A surface that mixes exposed hydrocarbon with charged side chains poses a double problem: a binder must cover the greasy parts while leaving each charge either a partner or access to water. The site here, on the aspartate carbamoyltransferase regulatory chain from Porphyromonadaceae, was such a surface, built mostly from strands and loops.

Target sequence: MNKDKMLVEAIRDGIVLDHIPAEKLFQIVALLHLDELSTPVTIGNNLLSARQERKGIIKMAGHFVSAEEIDKIALLAPNVHLNVIRDYQVVEKRKVSLPSEIHGLVRCSNPKCITNAEPMQTFFHTSIEETKGAKAVLECHYCGRKTRAEEAELL

Starting nanobody (VHH): EVQLVESGGGLVQPGGSLRLSCAASGFDLSFYDMGWFRQAPGQEREFVALIDSYSGETDYSDSARGRFTISRDNAKNTVYLQMNSLKPEDTGVYFCAASTDLSPGDPVFADYWGQGTQVTVSS

A model of the two together, with the target as the first chain:
Amino acid sequence: MNKDKMLVEAIRDGIVLDHIPAEKLFQIVALLHLDELSTPVTIGNNLLSARQERKGIIKMAGHFVSAEEIDKIALLAPNVHLNVIRDYQVVEKRKVSLPSEIHGLVRCSNPKCITNAEPMQTFFHTSIEETKGAKAVLECHYCGRKTRAEEAELL
Amino acid sequence: EVQLVESGGGLVQPGGSLRLSCAASGFDLSFYDMGWFRQAPGQEREFVALIDSYSGETDYSDSARGRFTISRDNAKNTVYLQMNSLKPEDTGVYFCAASTDLSPGDPVFADYWGQGTQVTVSS
């Protein structure tokens, strides 16, 4: 048994985010305020995946993410895998995805949009643009401005 | 109780074949990336093969690619390593590993390890 070579222990209860694009990892760390947690957080980046792509992983012991946080993660990195750990076992594994409607999470890129002039909540509709590798597109409910999800400005 | 138990190792002549098995108990391996690593005496444990839990995609070390095949049978909660065209440099203890995100280059994130099975390739 090679336990003396292990640097990272299994977590009992918590969340593992995996398949994070390496270039998005620290944005997700900031988004989730992981530097403010007092429970163990393990971060790995620039790891080779089975697809020979560079990826990141975040393990959060004793900490779970809200539905709002999951939506923000999906905006930054729509192919991230969420693993829910209970009693040292993965009990749920899924790919995060954008909901069909996004409220209050994205700023509209149109400077003339009413949501940039008035104190009101933004509202976007999501769609998949098949011809460009199935990329997510956000359409502002109020002005119709379309923005790629990966370029969206989070509030 | 979580366990990974390897079997199928042994002594084989160069050019021969072996099929390793890794039976998981106490958890559902379909939720985990599964992999094989090996360690020769006096050397660091090194990556051999992995299979991704989500997509089923596989990856191999340069030395294993083309000769070894990792597969899994979720119904039997078992992962396999078919080793063909074995060479003396393949000699070592072969370990099964499970992780939510197993890295080919650095297995520091593996959650579970088996005890290993010895493979010896000698003339």

Every structure and outcome below reflects a computed view of the interface, with nothing measured at the bench. Residues are numbered sequentially along each chain, not by an antibody scheme. All replacements were in the nanobody, whose binding loops are CDR1, CDR2 and CDR3. Each variant was built from, and compared with, the best design so far.

## Variant 1: positions 26, 100 and 110

Changing glycine 26 to threonine, threonine 100 to serine and alanine 110 to tyrosine reduced predicted binding. Originally, the Gly26 backbone hydrogen-bonded to target Gln89, Thr100 rested against target Asn83, and Ala110 grazed target Met6. The variant could not be placed reliably on the target, so its contacts offered no explanation.

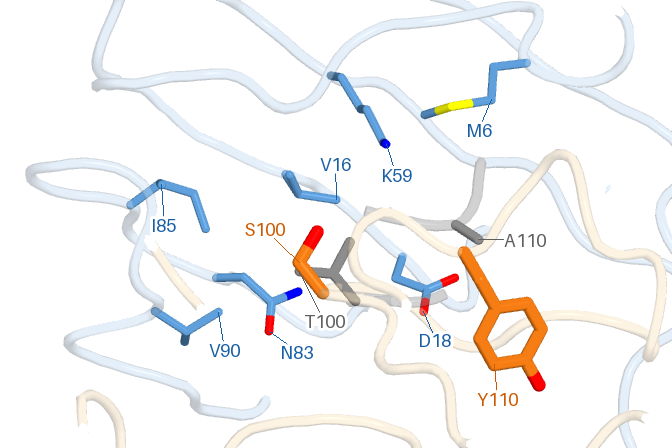
Threonine 100 to serine and alanine 110 to tyrosine near target Met6 and Asn83, with old side chains gray, new ones orange and target residues blue. In every panel, a dashed line is a polar contact in that particular model; the text goes by what most predictions agree on, which may be fewer bonds.

## Variant 2: positions 101 and 104

Predicted binding was unchanged by aspartate 101 to phenylalanine with proline 104 to serine. In CDR3, Asp101 had formed a salt bridge with target Lys55 while sitting near the like charge of target Asp18. Phenylalanine instead lay against target Val16, Asp18 and Ile57, and position 104 stayed marginal. Hydrogen bonds to target Lys93 and Lys95 disappeared elsewhere, so gains and losses may have cancelled.

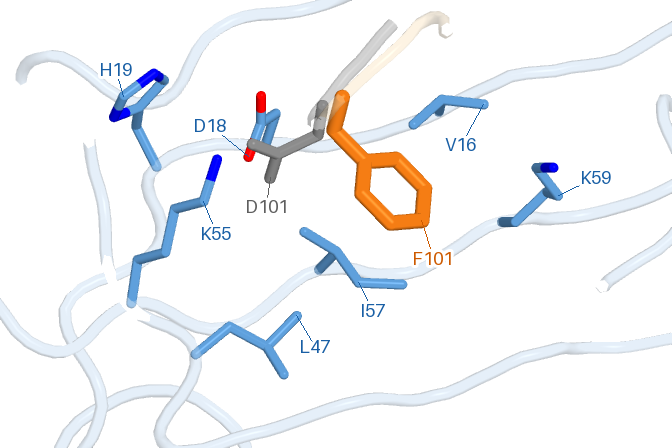
Aspartate 101 to phenylalanine, with target Val16, Asp18, Lys55 and Ile57.

## Variant 3: positions 55 and 101

The calculation favored serine 55 to aspartate with aspartate 101 to glycine, and both were carried forward. In CDR2, Ser55 had lacked a steady partner, whereas Asp55 paired with target Arg51. Gly101 gave up the bridge to target Lys55 but removed a carboxylate from beside target Asp18. Better charge matching was a plausible cause, although binder Asp33 now approached that same target aspartate.

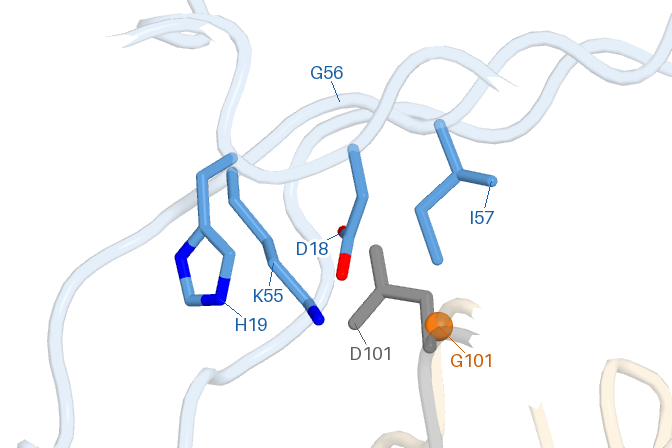
Aspartate 101 to glycine, with target Asp18, Lys55 and Ile57.

## Variant 4: positions 55 and 103

Aspartate 55 to glutamine together with serine 103 to valine was disfavored. Neutral Gln55 lost the salt bridge to target Arg51. The hydroxyl of Ser103 had bonded to the backbone of target Leu48; valine, lacking that group, leaned on target Leu47. Hydrogen bonds to target His19 and Lys55 also went, suggesting that the new contacts did not repay the polar losses.

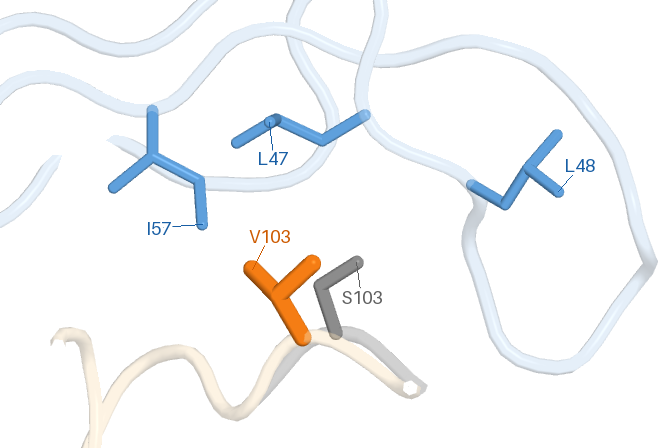
Serine 103 to valine beside target Leu47, Leu48 and Ile57.

## Variant 5: positions 31 and 52

With phenylalanine 31 to tyrosine and aspartate 52 to isoleucine, predicted binding was reduced. In CDR1, Tyr31 still met target Val90 but lost the packing and backbone hydrogen bond that Phe31 had made with target Lys93. Ile52 exchanged a hydrogen bond to target His19 for nonpolar contact with target Ala50. Either replacement could have been responsible.

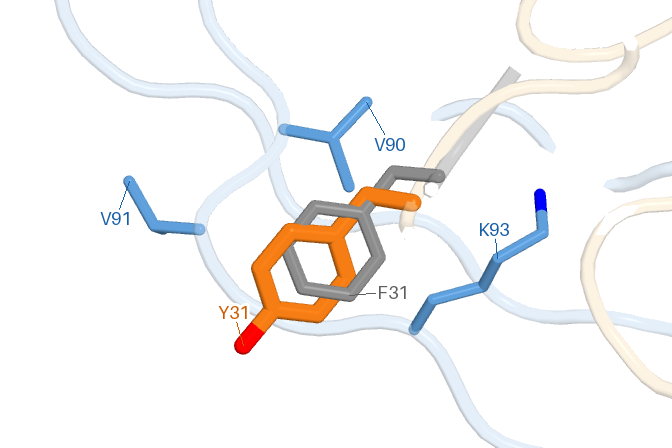
Phenylalanine 31 to tyrosine beside target Val90, Val91 and Lys93.

## Variant 6: positions 26, 59 and 100

Glycine 26 to proline, aspartate 59 to glutamate and threonine 100 to serine left predicted binding about the same. Proline, which has no backbone NH, lost the hydrogen bond to target Gln89. Glu59 preserved the contacts with target Ala50 and Gln52, while Ser100 stayed against target Val16 and added a backbone hydrogen bond to target Asn83. The exchange appeared roughly even, and none was kept.

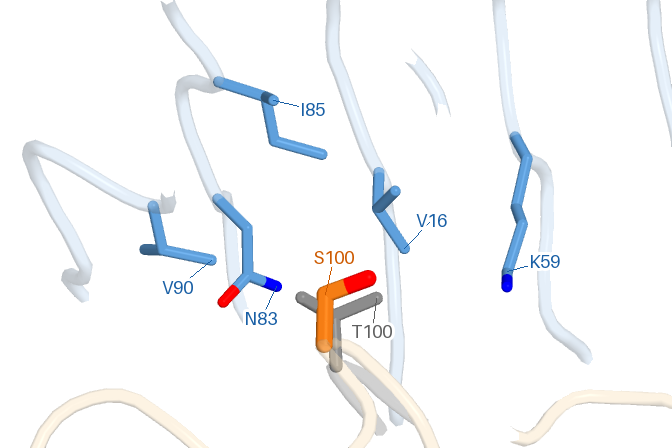
Threonine 100 to serine, with target Val16 and Asn83.

## Variant 7: positions 26 and 110

Predicted binding improved on changing glycine 26 to asparagine and alanine 110 to valine, and both were retained. Their own contacts did not explain why: Asn26 kept the backbone bond to target Gln89, and Val110, like alanine, only brushed target Val8. The effect may have been indirect, since binder Phe27, Ser53 and Phe109 gained packing against target Gln89, Lys93 and Val8, respectively.

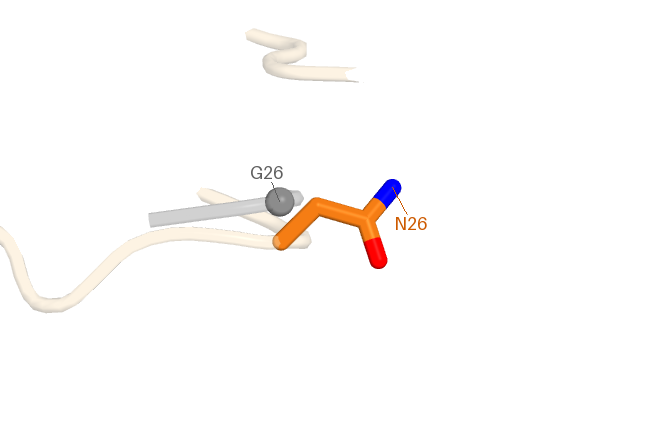
Glycine 26 to asparagine, with no target residue near enough to be drawn.

## Variant 8: positions 54, 59 and 109

The combination of tyrosine 54 to glutamine, aspartate 59 to isoleucine and phenylalanine 109 to valine was strongly disfavored. The Phe109 ring had spread across target Val8, Thr42, Gly44, Leu47, Ile57 and Lys59; valine made only a backbone hydrogen bond to the last of these. Gln54 lost contact with target Lys95, and Ile59 could not hydrogen-bond to target Gln52. With several losses together, the penalty could not be assigned to the ring alone.

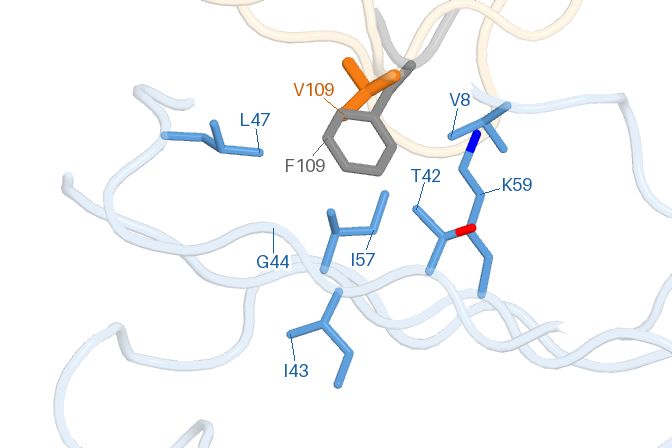
Phenylalanine 109 to valine, with target Val8, Thr42, Gly44, Leu47 and Ile57.

## Variant 9: positions 31, 54 and 57

Phenylalanine 31 to leucine, tyrosine 54 to valine and glutamate 57 to aspartate improved predicted binding, giving a new best design so far. Leu31 left target Lys93 and lay against target Val90 and Val91. Val54 kept tyrosine's contacts with target His81 and Lys95 and added Lys93, while Asp57 preserved the salt bridge to target Arg51.

All three side chains were smaller, which may have let their neighbors settle differently. Binder Asp33 and Asp55 now formed salt bridges with target Lys93 and Lys95, respectively, and the Thr100 backbone bonded to target Lys93.

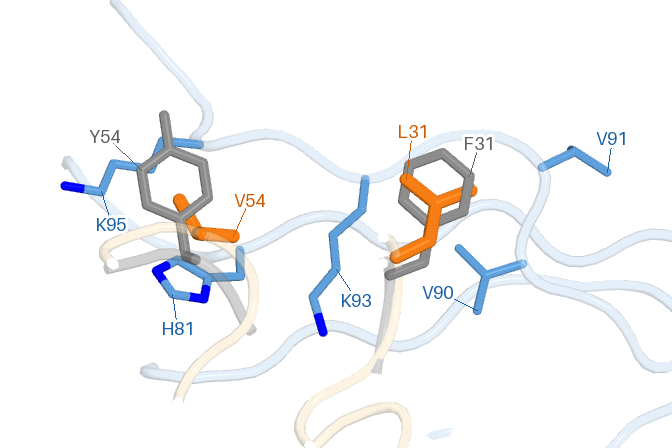
Phenylalanine 31 to leucine and tyrosine 54 to valine, with target His81, Val90, Val91, Lys93 and Lys95.

## Variant 10: positions 26 and 109

Asparagine 26 to serine with phenylalanine 109 to valine made no appreciable difference to predicted binding, and neither was kept. Ser26 maintained the backbone bond to target Gln89. Val109 only skimmed the patch around target Leu47 and Ile57 that the ring had covered. The contacts did not explain this tolerance, which suggested that the drop in variant 8 involved its other replacements or its different background.

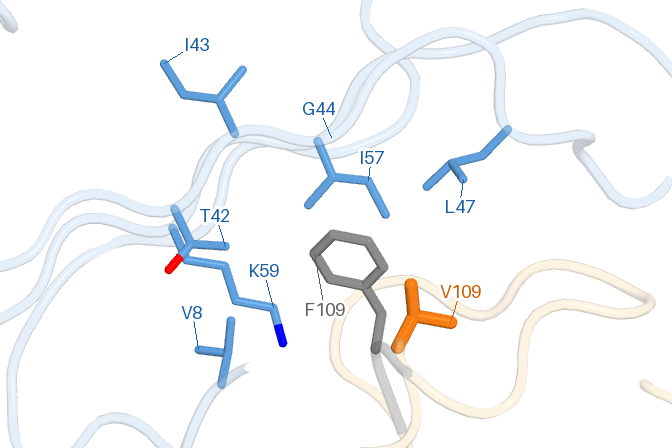
Phenylalanine 109 to valine near target Leu47, Ile57 and Lys59.

## Variant 11: positions 55 and 100

The calculation disfavored aspartate 55 to arginine with threonine 100 to serine. Reversing the charge at 55 removed the salt bridge to target Lys95 and put a cation beside target Arg51. Ser100 retained threonine's backbone bonds to target Asn83 and Lys93. Because Ser100 had also appeared in the neutral variant 6, charge repulsion was the likelier cause.

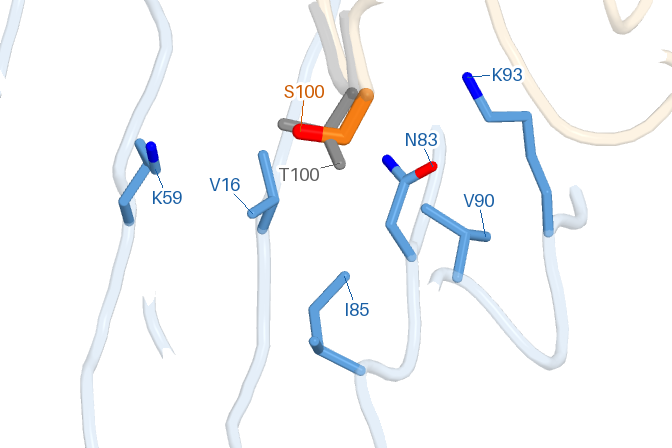
Threonine 100 to serine, with target Val16, Asn83 and Lys93.

## Variant 12: positions 27 and 102

Predicted binding was sharply reduced by phenylalanine 27 to leucine and leucine 102 to glutamine. Leu27 scarcely reached target Gln89, where the ring had rested, while Gln102 kept the backbone bond to target Lys55. Further along CDR3, contacts with target Val8, Thr42 and Gly44 were lost. The original residues may have supported the shapes of their loops, since the direct changes seemed small for so large an effect.

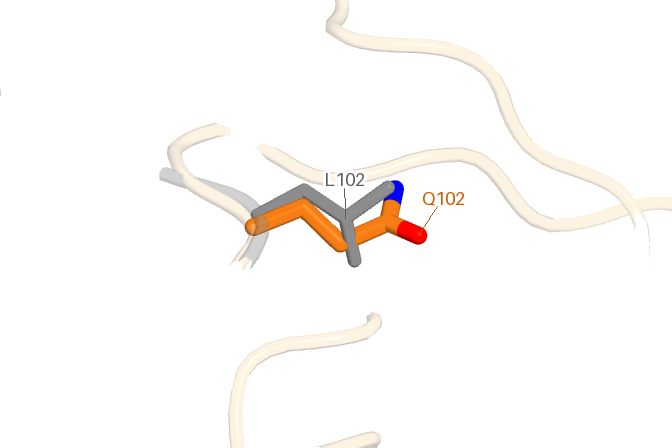
Leucine 102 to glutamine, with no target residue close enough to appear.

## Variant 13: positions 28 and 55

After aspartate 28 to threonine and aspartate 55 to serine, predicted binding was unchanged, and the best design so far stood. Neither residue at 28 had a steady target partner. Ser55 gave up the bridge to target Lys95, while binder Val108 gained contact with target Met6. That salt bridge therefore seemed dispensable in this setting.

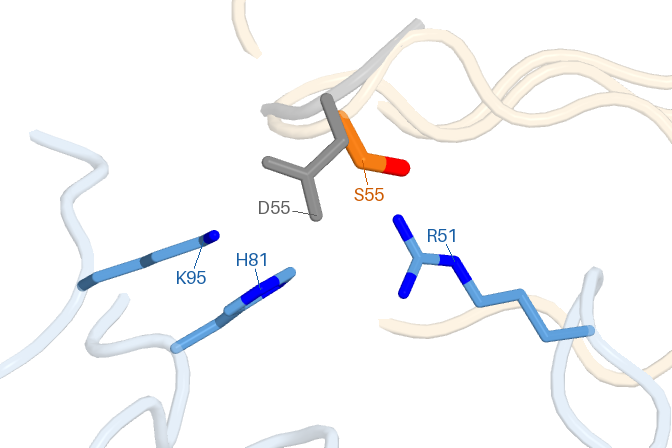
Aspartate 55 to serine, with target Arg51, His81 and Lys95.

## Variant 14: positions 52 and 54

The calculation was indifferent to aspartate 52 to asparagine with valine 54 to isoleucine, so neither was adopted. Asn52 lost the hydrogen bond to target His19, whereas the larger Ile54 added target Arg94 to valine's contacts. Extra packing may have offset the polar losses, which included the bridge from binder Asp55 to target Lys95.

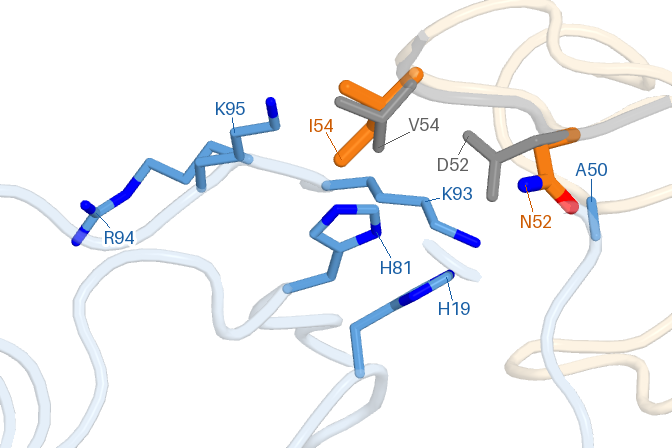
Valine 54 to isoleucine and aspartate 52 to asparagine, with target His19, His81, Arg94 and Lys95.

## Variant 15: positions 104, 105 and 107

Proline 104 to serine, glycine 105 to asparagine and proline 107 to glutamine were favored together and carried forward. Pro104 had rested on target Leu48 and Ser49; serine, with a free NH, made a backbone-to-backbone hydrogen bond with Leu48. Where Gly105 had no steady contact, Asn105 bonded to the backbone of target Asn46 and Leu48 and packed against Leu47 and Leu48. Gln107 gained only glancing contact with target Lys5 and Leu7. The benefit probably came from satisfying the target strand's exposed backbone groups, though no replacement was tested alone.

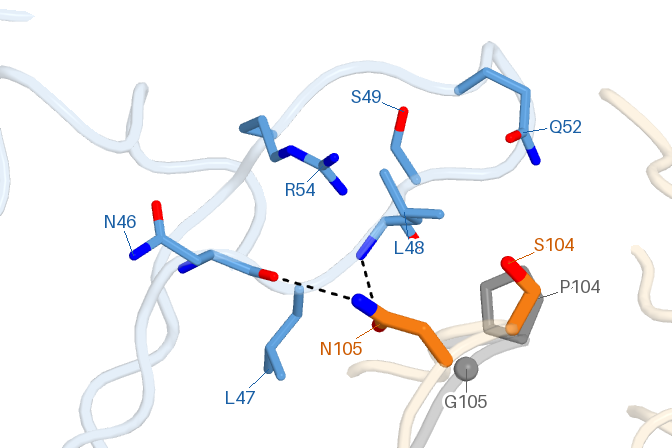
Proline 104 to serine and glycine 105 to asparagine, along target Asn46, Leu47, Leu48 and Ser49.

## Variant 16: positions 33, 100 and 109

Changing aspartate 33 to phenylalanine, threonine 100 to valine and phenylalanine 109 to tyrosine greatly reduced predicted binding. Phe33 touched target His19 and removed a like charge near target Asp18, but forfeited the salt bridge to target Lys93. Val100 kept its packing yet lost the backbone bonds to target Asn83 and Lys93. Tyr109 covered much the same patch as phenylalanine. The polar losses were a plausible cause, although a cost from the added hydroxyl could not be excluded.

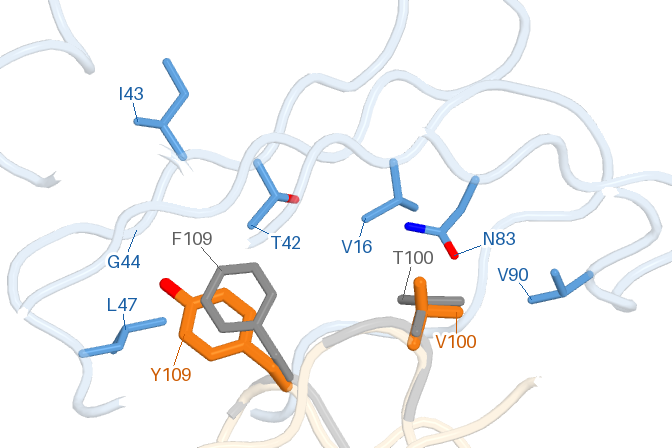
Phenylalanine 109 to tyrosine and threonine 100 to valine, with target Val16, Thr42, Leu47 and Asn83.

## What the predictions favored

The best design overall was variant 15, which also carried the replacements from variants 3, 7 and 9. Its modelled interface was confident, and its predicted binding was greatly improved over the start.

Final sequence: EVQLVESGGGLVQPGGSLRLSCAASNFDLSLYDMGWFRQAPGQEREFVALIDSVDGDTDYSDSARGRFTISRDNAKNTVYLQMNSLKPEDTGVYFCAASTGLSSNDQVFVDYWGQGTQVTVSS

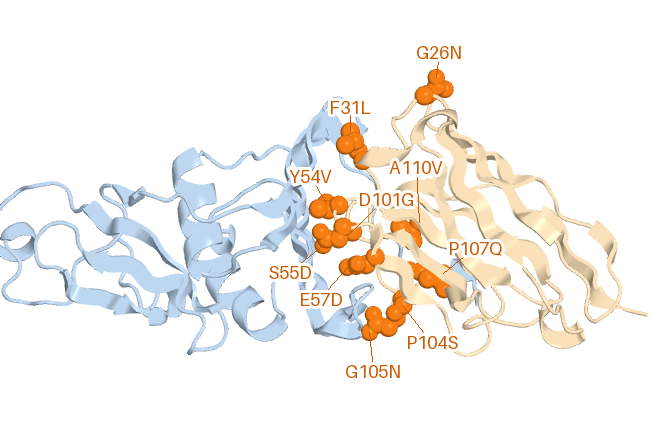
The final complex, with the target pale blue, the binder pale orange and side chains that differ from the start as orange spheres.

The predictions favored a binder that met the target's Lys93, Lys95 and Arg51 with aspartates at 33, 55 and 57, although serine was tolerated at 55. Around these charges, the preferred design had aliphatic side chains at 31 and 54, facing target Val90 and His81, and hydrogen-bonding groups at 52 and 59 for target His19 and Gln52.

In CDR3, the favored pattern was threonine or serine at 100 by target Asn83, glycine at 101 beside target Asp18, and small polar residues at 103 to 105 bonding to the backbone around target Leu48. Binder Phe109 covered the patch at target Leu47 and Ile57, though valine was accepted in one setting.

The calculations argued against a positive charge at 55, against nonpolar replacements for the polar residues at 33, 52, 59, 100 and 103, and against changing binder Phe27 and Leu102 together. Each warning came from a variant with several replacements, so it applied most firmly to the combination tried.